The antibody covered a mixed patch on a bacterial DNA-(apurinic or apyrimidinic site) lyase, a DNA repair enzyme. Its heavy chain lay across helices and an arginine-bearing loop, while its light chain faced a run of acidic and polar residues. All structures and binding effects described here were computed, not measured.

Target: MGPEPLSVDFTADYLHDALCGSKRSVKTALMDSRIVVGVGNIYANEALFHCGIAPQRPAGALSREEWKRVTESVIRVLQQAIRKGGTTLNDFRNGLGEPGFFQADLAVYDQEEQPCRRCGRPICRVVLQGRSTFYCPVCQK

Starting antibody Fv: VH: QVQLQQPGSELVRPGASVKLSCKASGYDLLFIGIHWVKQRPGQGLEWIGNIYAEYGNINYNEKFKRKATLTVDTSSNTAYMELSSLTSEDSAVYFCTVIKAGYWGQGTSVTVSS VL: DVVMTQTPLSLPVSLGDQASISCRSSQSLLGKSGKTRLHWYLQKPGQSPKLLIYKVSNRFSGVPDRFSGSGSGTDFTLKISRVEAEDLGVYFCSQQRIQPYTFGGGTKLEIK

The predicted pose of the binder on its target:
Amino acid sequence: MGPEPLSVDFTADYLHDALCGSKRSVKTALMDSRIVVGVGNIYANEALFHCGIAPQRPAGALSREEWKRVTESVIRVLQQAIRKGGTTLNDFRNGLGEPGFFQADLAVYDQEEQPCRRCGRPICRVVLQGRSTFYCPVCQK
Amino acid sequence: QVQLQQPGSELVRPGASVKLSCKASGYDLLFIGIHWVKQRPGQGLEWIGNIYAEYGNINYNEKFKRKATLTVDTSSNTAYMELSSLTSEDSAVYFCTVIKAGYWGQGTSVTVSS
Amino acid sequence: DVVMTQTPLSLPVSLGDQASISCRSSQSLLGKSGKTRLHWYLQKPGQSPKLLIYKVSNRFSGVPDRFSGSGSGTDFTLKISRVEAEDLGVYFCSQQRIQPYTFGGGTKLEIK
Repeated sequence: MGPEPLSVDFTADYLHDALCGSKRSVKTALMDSRIVVGVGNIYANEALFHCGIAPQRPAGALSREEWKRVTESVIRVLQQAIRKGGTTLNDFRNGLGEPGFFQADLAVYDQEEQPCRRCGRPICRVVLQGRSTFYCPVCQK
Repeated sequence: QVQLQQPGSELVRPGASVKLSCKASGYDLLFIGIHWVKQRPGQGLEWIGNIYAEYGNINYNEKFKRKATLTVDTSSNTAYMELSSLTSEDSAVYFCTVIKAGYWGQGTSVTVSS
Repeated sequence: DVVMTQTPLSLPVSLGDQASISCRSSQSLLGKSGKTRLHWYLQKPGQSPKLLIYKVSNRFSGVPDRFSGSGSGTDFTLKISRVEAEDLGVYFCSQQRIQPYTFGGGTKLEIK
């Protein structure tokens, strides 16, 4: 099992080293509990939007600086998710699940065709490893 | 818990401007979109626009583009809507909302009176 | 702008009755992935709107199962299987697919 994202062991250097040469998409890698525990589909989509990284990018192609942005974004998204859901992680996570995530103001997840909150372009959906993936094709590279 | 706190009422004169506040607690406004909605007495609801402070993205309903100005002060965690050149048509209750998440302020009743 | 038309404007009921409210949009609200951003709100006197149903048929947290939504494309319905006193107020539908977001004119659910 990988580190928890809010622990001191979850760092850009860790991710860069763990995923060096990986051909998996960065989105798929973030959802692998052997890499990091507790990052689900909603959080992976949101984190990659907020750091401007395309979900289809091969994980092994990300630089240390890009992994720094990803790491910081994952931490921010999870911290905001906990605060928004109240005092317990379970209560908040129940508000974020499909169909229960309607209590969260999500930027890209389940926002296909809606204007990107950053640039106004329509949010796109693709399927990666059998899971719906949402992104802004202008803001995420 | 996310809460959006709005003042209860504002009494203003025609031709003046008013700046309505929407103070958030329990969540950082930098990371959410604040929408504003108008409701005249006994009338329906009209979407005015939204603001996403993190990226500076502001969208207005064309009907309100020359009437309303949306801002956010992240240091006080407060969203603002300024209404200019007030007329009796602007007398209404104005709500702020994180509309996608279902959180609504209690609304500010603006009365434009000569 | 997408025009939202609600009927009826007033719906008098007895407690325990079934209630049905119609909402029509001037254009289809069906998105590419099959999602339809049509929502229902209840507003009680002196209060802000409260979300009841999102994306046609999904109940918001804490909303009793006597509330159900249905419909597609341009025609949508909110049903209350057994009206209780706490259900009285004005119901609004809203489309949030296309900015500007728009609302129906409201349906007042009231006691006969």

Heavy and light chain residues carry the prefixes H: and L:, and unprefixed residues belong to the target. Numbering runs sequentially along each chain, not by an antibody scheme. Each candidate was built on and compared with the template, the best design up to that point.

## Candidate 1

In the model, H:Tyr52 to Glu and L:Ser61 to Ile rendered the binder about as sticky toward the target as before. In CDR-H2, the glutamate rested against Arg117 as the tyrosine had, and added a salt bridge. Charge pairing may have made up for the missing ring. Both serine and isoleucine only grazed Gln103. The starting design remained the template.

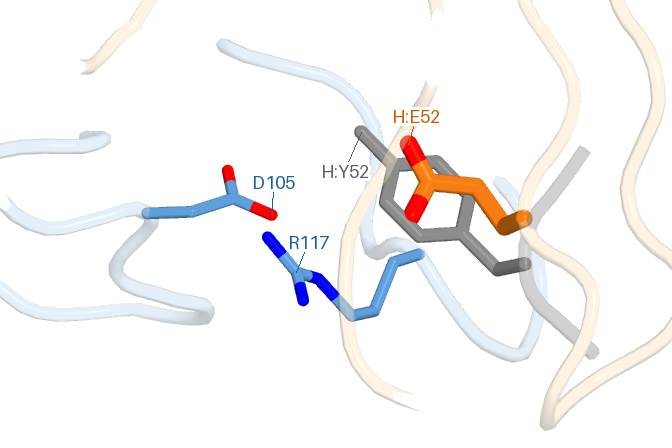
H:Tyr52 to Glu is shown near Asp105 and Arg117, with the old side chain gray, the new one orange and target residues blue. The close-ups each come from a single predicted structure, whose polar contacts are dashed; a bond that most other predictions lack is treated as absent in the text.

## Candidate 2

With H:Glu54 to Tyr in place, predicted binding fell. This CDR-H2 glutamate had formed a salt bridge with helical Arg76, which the tyrosine hardly reached. A neutral ring was apparently a poor substitute for the opposite charge, and the mutation was dropped.

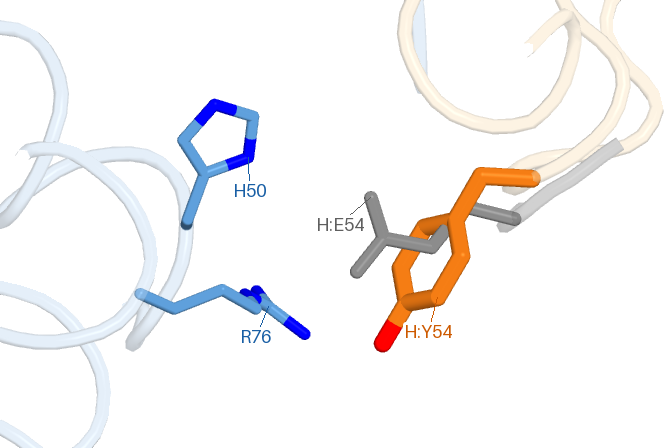
H:Glu54 to Tyr is shown with His50 and Arg76.

## Candidate 3

The variant with H:Ala101 to Lys and L:Arg97 to His was expected to bind about as strongly as the template. In CDR-H3, lysine kept the alanine's contact with Ala104 but not with Gln103. In CDR-L3, histidine preserved the backbone hydrogen bond to Gln114 but lost the salt bridge to Glu113. A new bridge from L:Lys35 to Glu112 may have compensated. Neither mutation was kept.

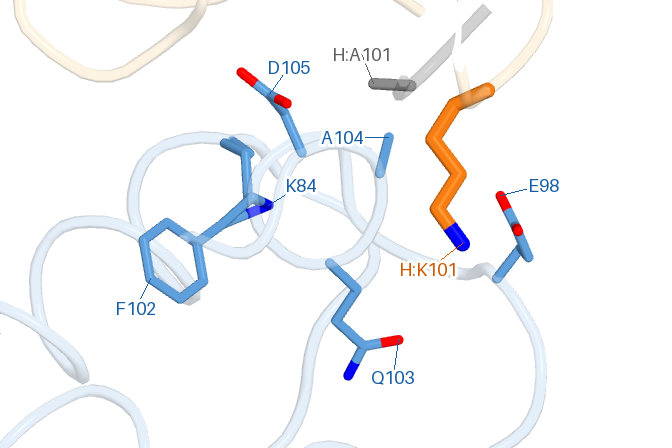
H:Ala101 to Lys is shown near Gln103, Ala104 and Asp105.

## Candidate 4

The predicted effect of H:Gly102 to Ser and L:Ser33 to Ala on binding was positive. Neither residue at H:102 made lasting contact with the target. In CDR-L1, alanine lay against Glu112 where serine had hydrogen-bonded to it, and L:Lys35 gained a salt bridge to that glutamate. Removing the hydroxyl may have freed Glu112 for a charged partner, though neither mutation was tested alone. Both entered the template.

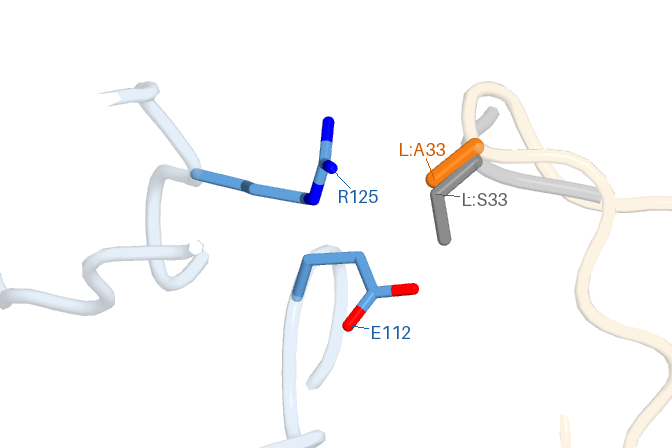
L:Ser33 to Ala is shown with Glu112 and Arg125.

## Candidate 5

H:Ile32 to Leu and H:Tyr52 to Glu left the modelled binder roughly as sticky as the template. Isoleucine in CDR-H1 had pressed against Asp105, whereas leucine only brushed it. The glutamate again added a salt bridge to Arg117, while H:Lys100 lost its hydrogen bond to Gln111. Gains and losses may have cancelled, and the template stood.

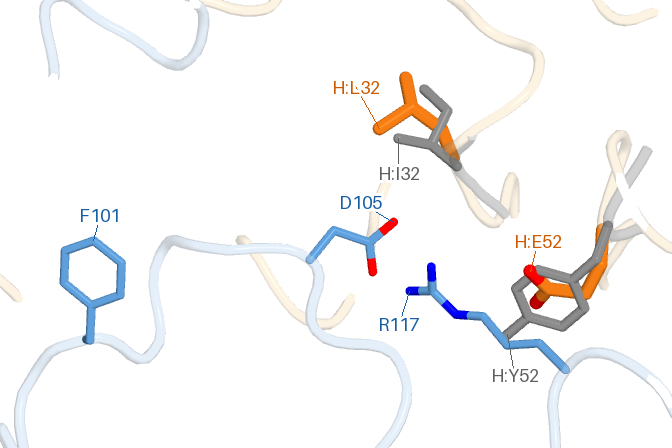
H:Ile32 to Leu and H:Tyr52 to Glu are shown with Phe101, Asp105 and Arg117.

## Candidate 6

With H:Tyr52 to Thr, predicted binding fell sharply. Threonine still touched Arg117, and neighbouring contacts rearranged, with H:Ile32 leaving Asp105. The contacts alone did not explain so large a drop. Plausibly, a short neutral side chain offered the arginine neither tyrosine's broad face nor glutamate's charge. Tyrosine was retained.

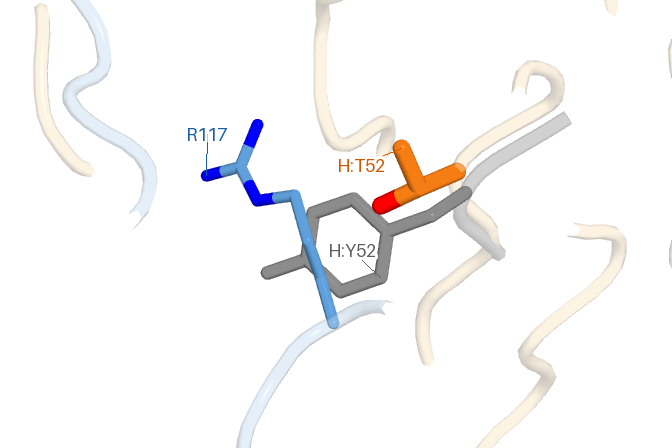
H:Tyr52 to Thr is shown beside Arg117.

## Candidate 7

The variant with L:Arg37 to Trp and L:Gln99 to Arg was predicted to bind far less strongly. L:Arg37, in CDR-L1, had hydrogen-bonded to the backbone of Asp110 and Glu112 and formed a salt bridge with Glu112. Tryptophan merely lay against Gln111 and Gln114, and L:Lys35 also lost its bridge to Glu112. Closer contact with Pro115 from the new CDR-L3 arginine seemingly could not repay the broken polar network. Both mutations were discarded.

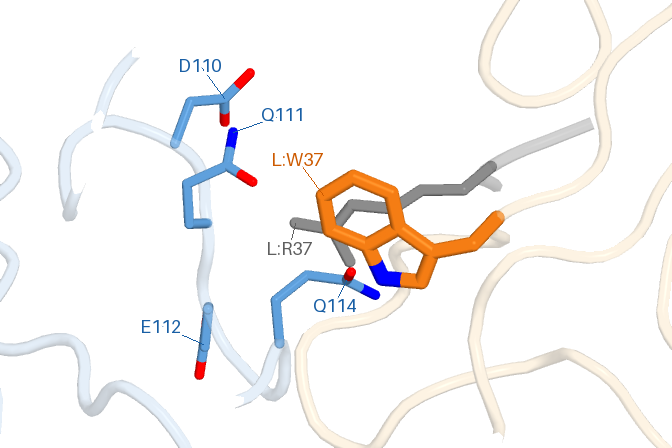
L:Arg37 to Trp is shown with Asp110, Gln111, Glu112 and Gln114.

## Candidate 8

The computed effect of H:Ile99 to Gly and L:Arg97 to Tyr was favorable. Isoleucine in CDR-H3 had made no stable contact, while glycine lightly touched Phe101, Ala104 and Asp105. Tyrosine replaced the salt bridge to Glu113 with a hydrogen bond and packing, and kept the backbone bond to Gln114. A ring tipped with a hydroxyl can both cover and bond a glutamate, which may have helped, but the credit belonged to the pair. Both were carried forward, despite some lost heavy chain contacts.

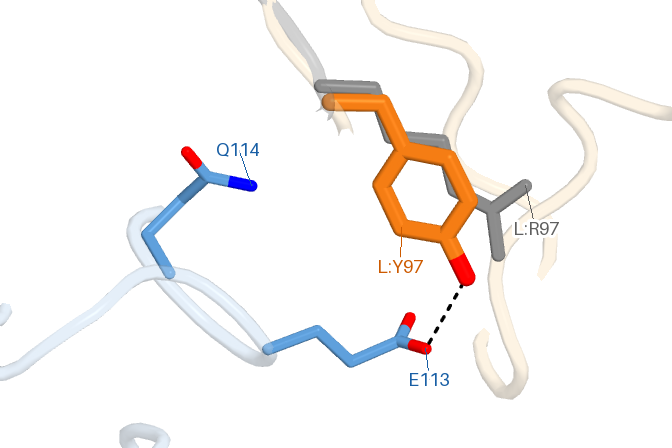
L:Arg97 to Tyr is shown with Glu113 and Gln114.

## Candidate 9

In the prediction, H:Gly26 to Ile made the binder neither more nor less sticky. This CDR-H1 glycine had only skimmed Lys84, and isoleucine found no lasting partner. The position seemed too peripheral for added bulk to help, and glycine stayed.

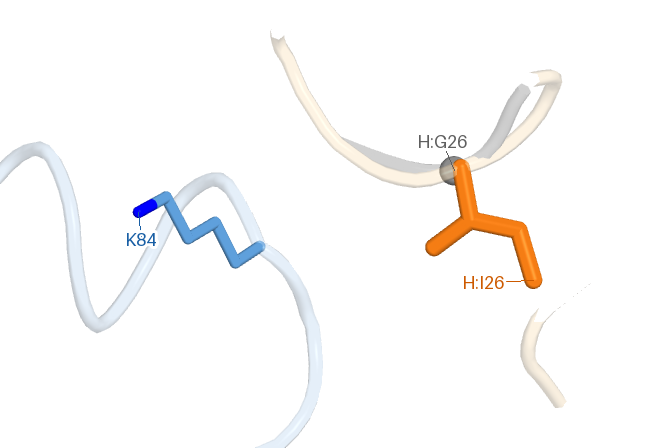
H:Gly26 to Ile is shown near Lys84.

## Candidate 10

With H:Gly99 to Gln in place, predicted binding stayed about level. Glycine's faint contacts vanished and glutamine made no stable ones. H:Tyr27 and H:Val98 left Phe101, while H:Lys100 and L:Leu51 picked up Phe102. This looked like an even trade, and suggested that glycine was not essential here. The template was unchanged.

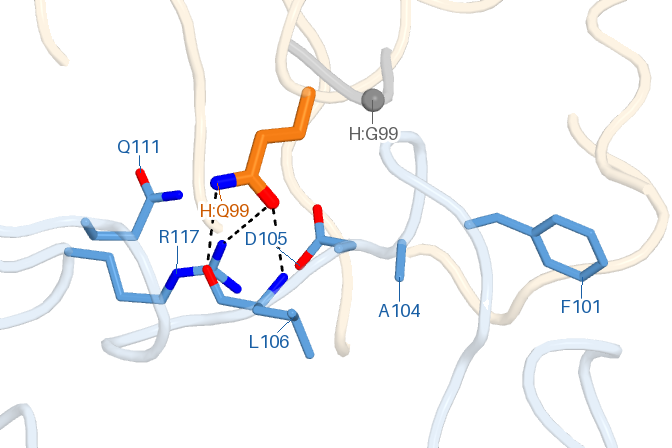
H:Gly99 to Gln is shown near Phe101, Ala104 and Asp105.

## Candidate 11

The variant with H:Phe31 to Tyr and H:Gly99 to Arg was expected to bind much like the template. In CDR-H1, tyrosine kept the phenylalanine's packing on Gln80 but not on Arg76. Arginine reached Gln103 and hydrogen-bonded to its backbone, and H:Asp28 gained a salt bridge to Arg83. Lost packing on Phe101 may have offset these additions. Neither mutation was adopted.

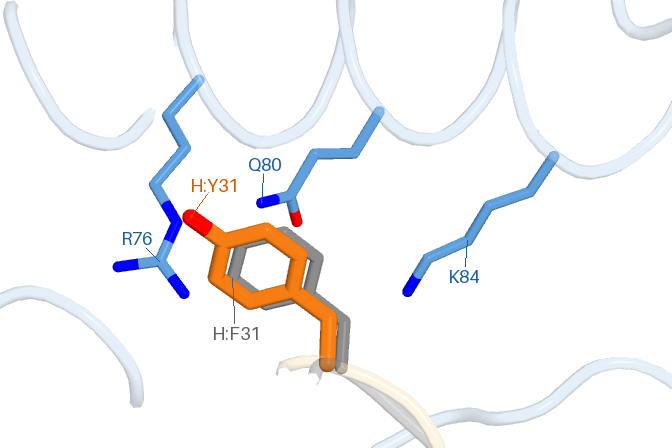
H:Phe31 to Tyr is shown with Arg76, Gln80 and Lys84.

## Candidate 12

The predicted effect of H:Phe31 to Asn and H:Tyr52 to Gln was negative. Asparagine gave up the packing on Arg76 and Gln80 and made a backbone hydrogen bond to Arg117 instead. Glutamine still touched Arg117 but lacked glutamate's charge. New hydrogen bonds, including those from H:Asn57, apparently did not replace the aromatic surfaces, though the loss could not be assigned to either site. The pair was set aside.

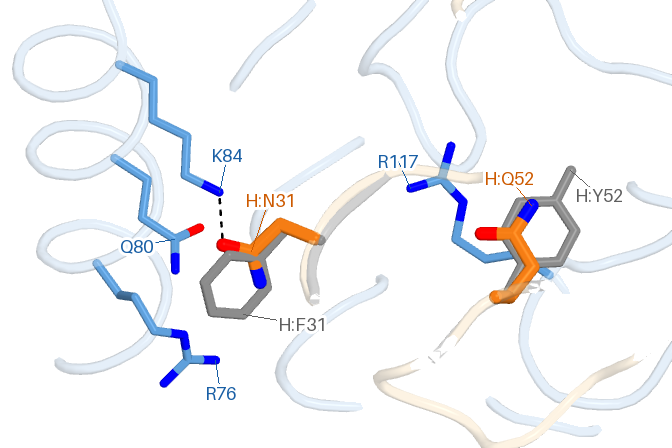
H:Phe31 to Asn and H:Tyr52 to Gln are shown with Arg76, Gln80, Lys84 and Arg117.

## Candidate 13

L:Arg37 to Tyr and L:Tyr54 to Val rendered the modelled binder far less sticky. The new tyrosine still bonded to the Asp110 backbone and touched Gln114, but both it and L:Lys35 lacked the salt bridge to Glu112. Framework position L:54 had no lasting target contact before or after. The lost charge pairing was the likelier cause, although an indirect framework effect remained possible. The template stood.

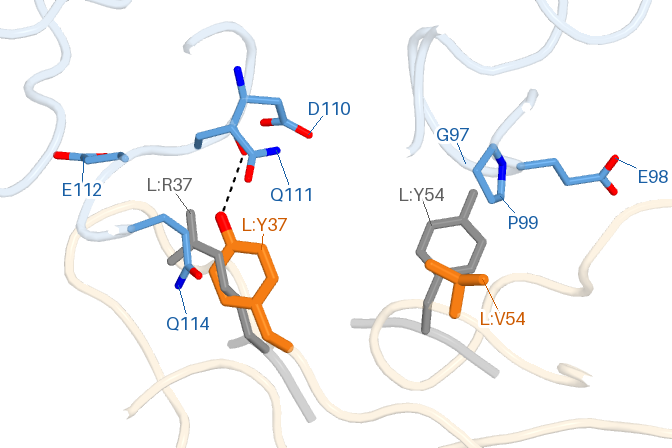
L:Arg37 to Tyr and L:Tyr54 to Val are shown with target residues including Asp110, Glu112 and Gln114.

## Candidate 14

With H:Asn57 to Arg in place, predicted binding rose. Asparagine in CDR-H2 had touched only Arg117. Arginine kept that contact, extended along Cys119 and Gly120, and hydrogen-bonded to the Cys119 backbone. Since this loop was itself positively charged, the gain likely came from reach and backbone bonding. The mutation joined the template.

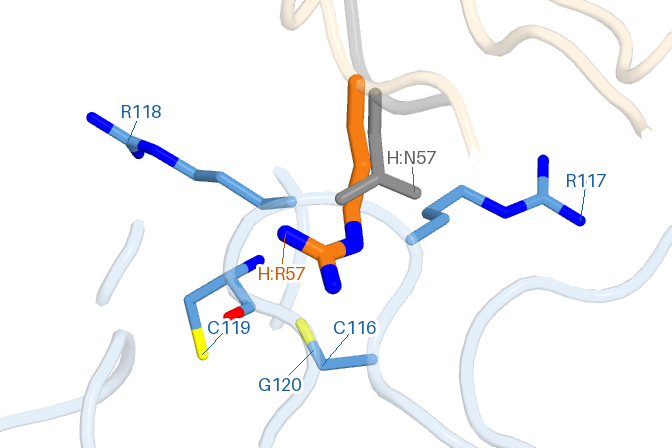
H:Asn57 to Arg is shown along the stretch from Cys116 to Gly120.

## Candidate 15

The variant with H:Tyr52 to Phe and H:Tyr55 to Asn was predicted to bind less strongly. Phenylalanine still lay against Arg117. H:Tyr55 had packed against Phe49, Arg117 and Arg118 and hydrogen-bonded to His50, whereas asparagine only bonded to the Arg118 backbone. The antibody also shifted, losing packing on Phe101. Removing the H:55 ring was a plausible cause, but the missing H:52 hydroxyl could also have mattered. Both tyrosines were retained.

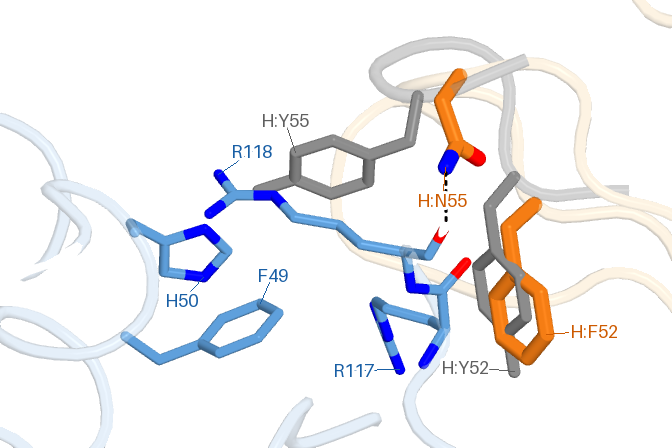
H:Tyr55 to Asn and H:Tyr52 to Phe are shown with Phe49, His50, Arg117 and Arg118.

## Candidate 16

The computed effect of L:Arg37 to Trp and L:Tyr97 to Arg was strongly negative. Tryptophan again traded the bonds to Asp110 and Glu112 for packing alone, and L:Lys35 lost its bridge to Glu112. Arginine at L:97 regained the salt bridge to Glu113, but the backbone bond to Gln114 disappeared. The resemblance to candidate 7 pointed toward L:37, without isolating it. Neither mutation was kept.

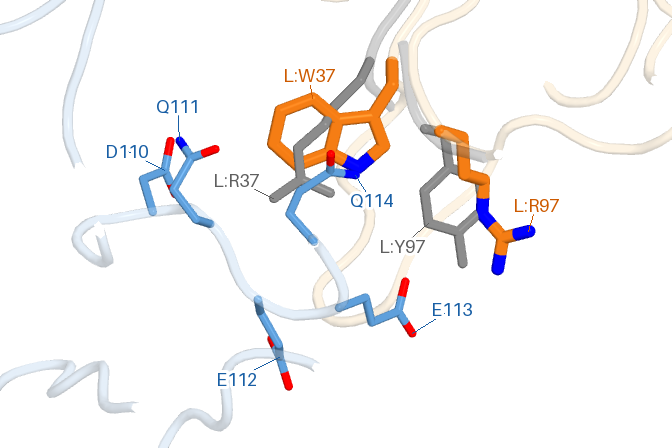
L:Arg37 to Trp and L:Tyr97 to Arg are shown with the stretch from Asp110 to Gln114.

## Candidate 17

In the model, L:Lys35 to Met and L:Arg37 to Thr made the binder less sticky. Methionine still touched Asp110 but could not reproduce lysine's salt bridges to Asp110 and Glu112. Threonine kept none of the arginine's contacts. The drop was smaller than with aromatic residues at L:37, perhaps because bulk there added strain, though the accompanying mutations differed. The template was retained.

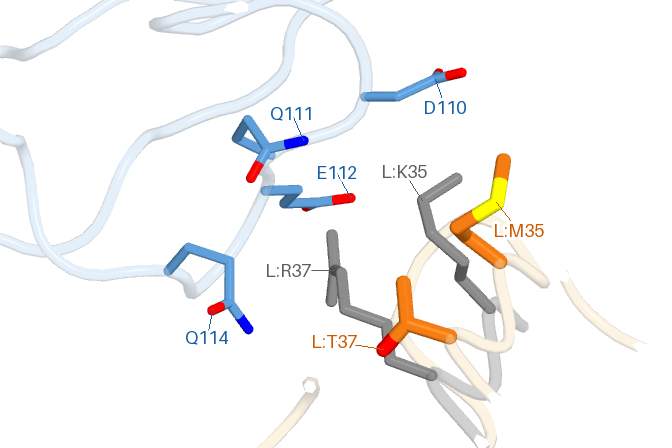
L:Lys35 to Met and L:Arg37 to Thr are shown with Asp110, Gln111, Glu112 and Gln114.

## The resulting design

Candidate 14 was the best overall and was predicted to bind far better than the starting antibody, with a confidently modelled interface. It carried H:Asn57 to Arg, H:Ile99 to Gly, H:Gly102 to Ser, L:Ser33 to Ala and L:Arg97 to Tyr.

Final antibody Fv: VH: QVQLQQPGSELVRPGASVKLSCKASGYDLLFIGIHWVKQRPGQGLEWIGNIYAEYGRINYNEKFKRKATLTVDTSSNTAYMELSSLTSEDSAVYFCTVGKASYWGQGTSVTVSS VL: DVVMTQTPLSLPVSLGDQASISCRSSQSLLGKAGKTRLHWYLQKPGQSPKLLIYKVSNRFSGVPDRFSGSGSGTDFTLKISRVEAEDLGVYFCSQQYIQPYTFGGGTKLEIK

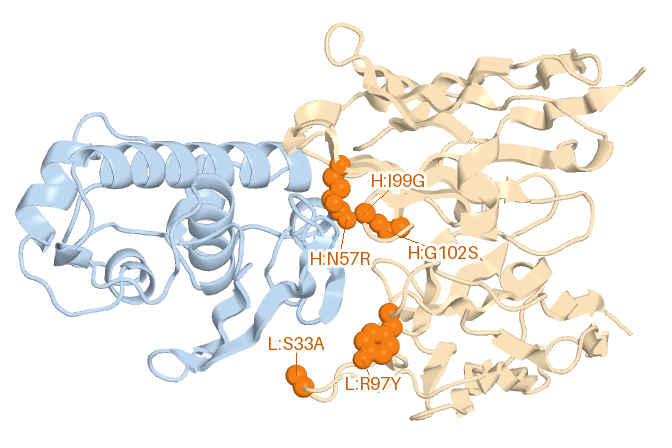
The whole complex is shown with the target pale blue, the binder pale orange and side chains that differ from the start as orange spheres.

## What the predictions favored

On the light chain, the predictions favored positive charge facing Asp110 and Glu112, supplied by L:Arg37, L:Lys35 and L:Lys55. Every candidate that replaced L:Arg37 fared worse, especially with an aromatic residue, although each carried another mutation too. Alanine at L:33 and tyrosine at L:97, facing Glu112 and Glu113, each arrived as half of an improving pair.

On the heavy chain, they favored an acid at H:54 for Arg76 and a long arginine at H:57 reaching the Cys119 backbone, both supported by single mutations. Arg117 was best met by tyrosine at H:52, with glutamate apparently tolerated. Aromatic rings suited H:31, against Gln80, and H:55, against Phe49, His50 and Arg118. H:Tyr27, H:Ile32 and their neighbours covered Phe101 in the final model.

Larger side chains at H:26 and H:99 brought no predicted gain. The changes to avoid were threonine at H:52, trading the interface's aromatic rings for small neutral polar groups, and removing the charges that met Arg76, Asp110 and Glu112.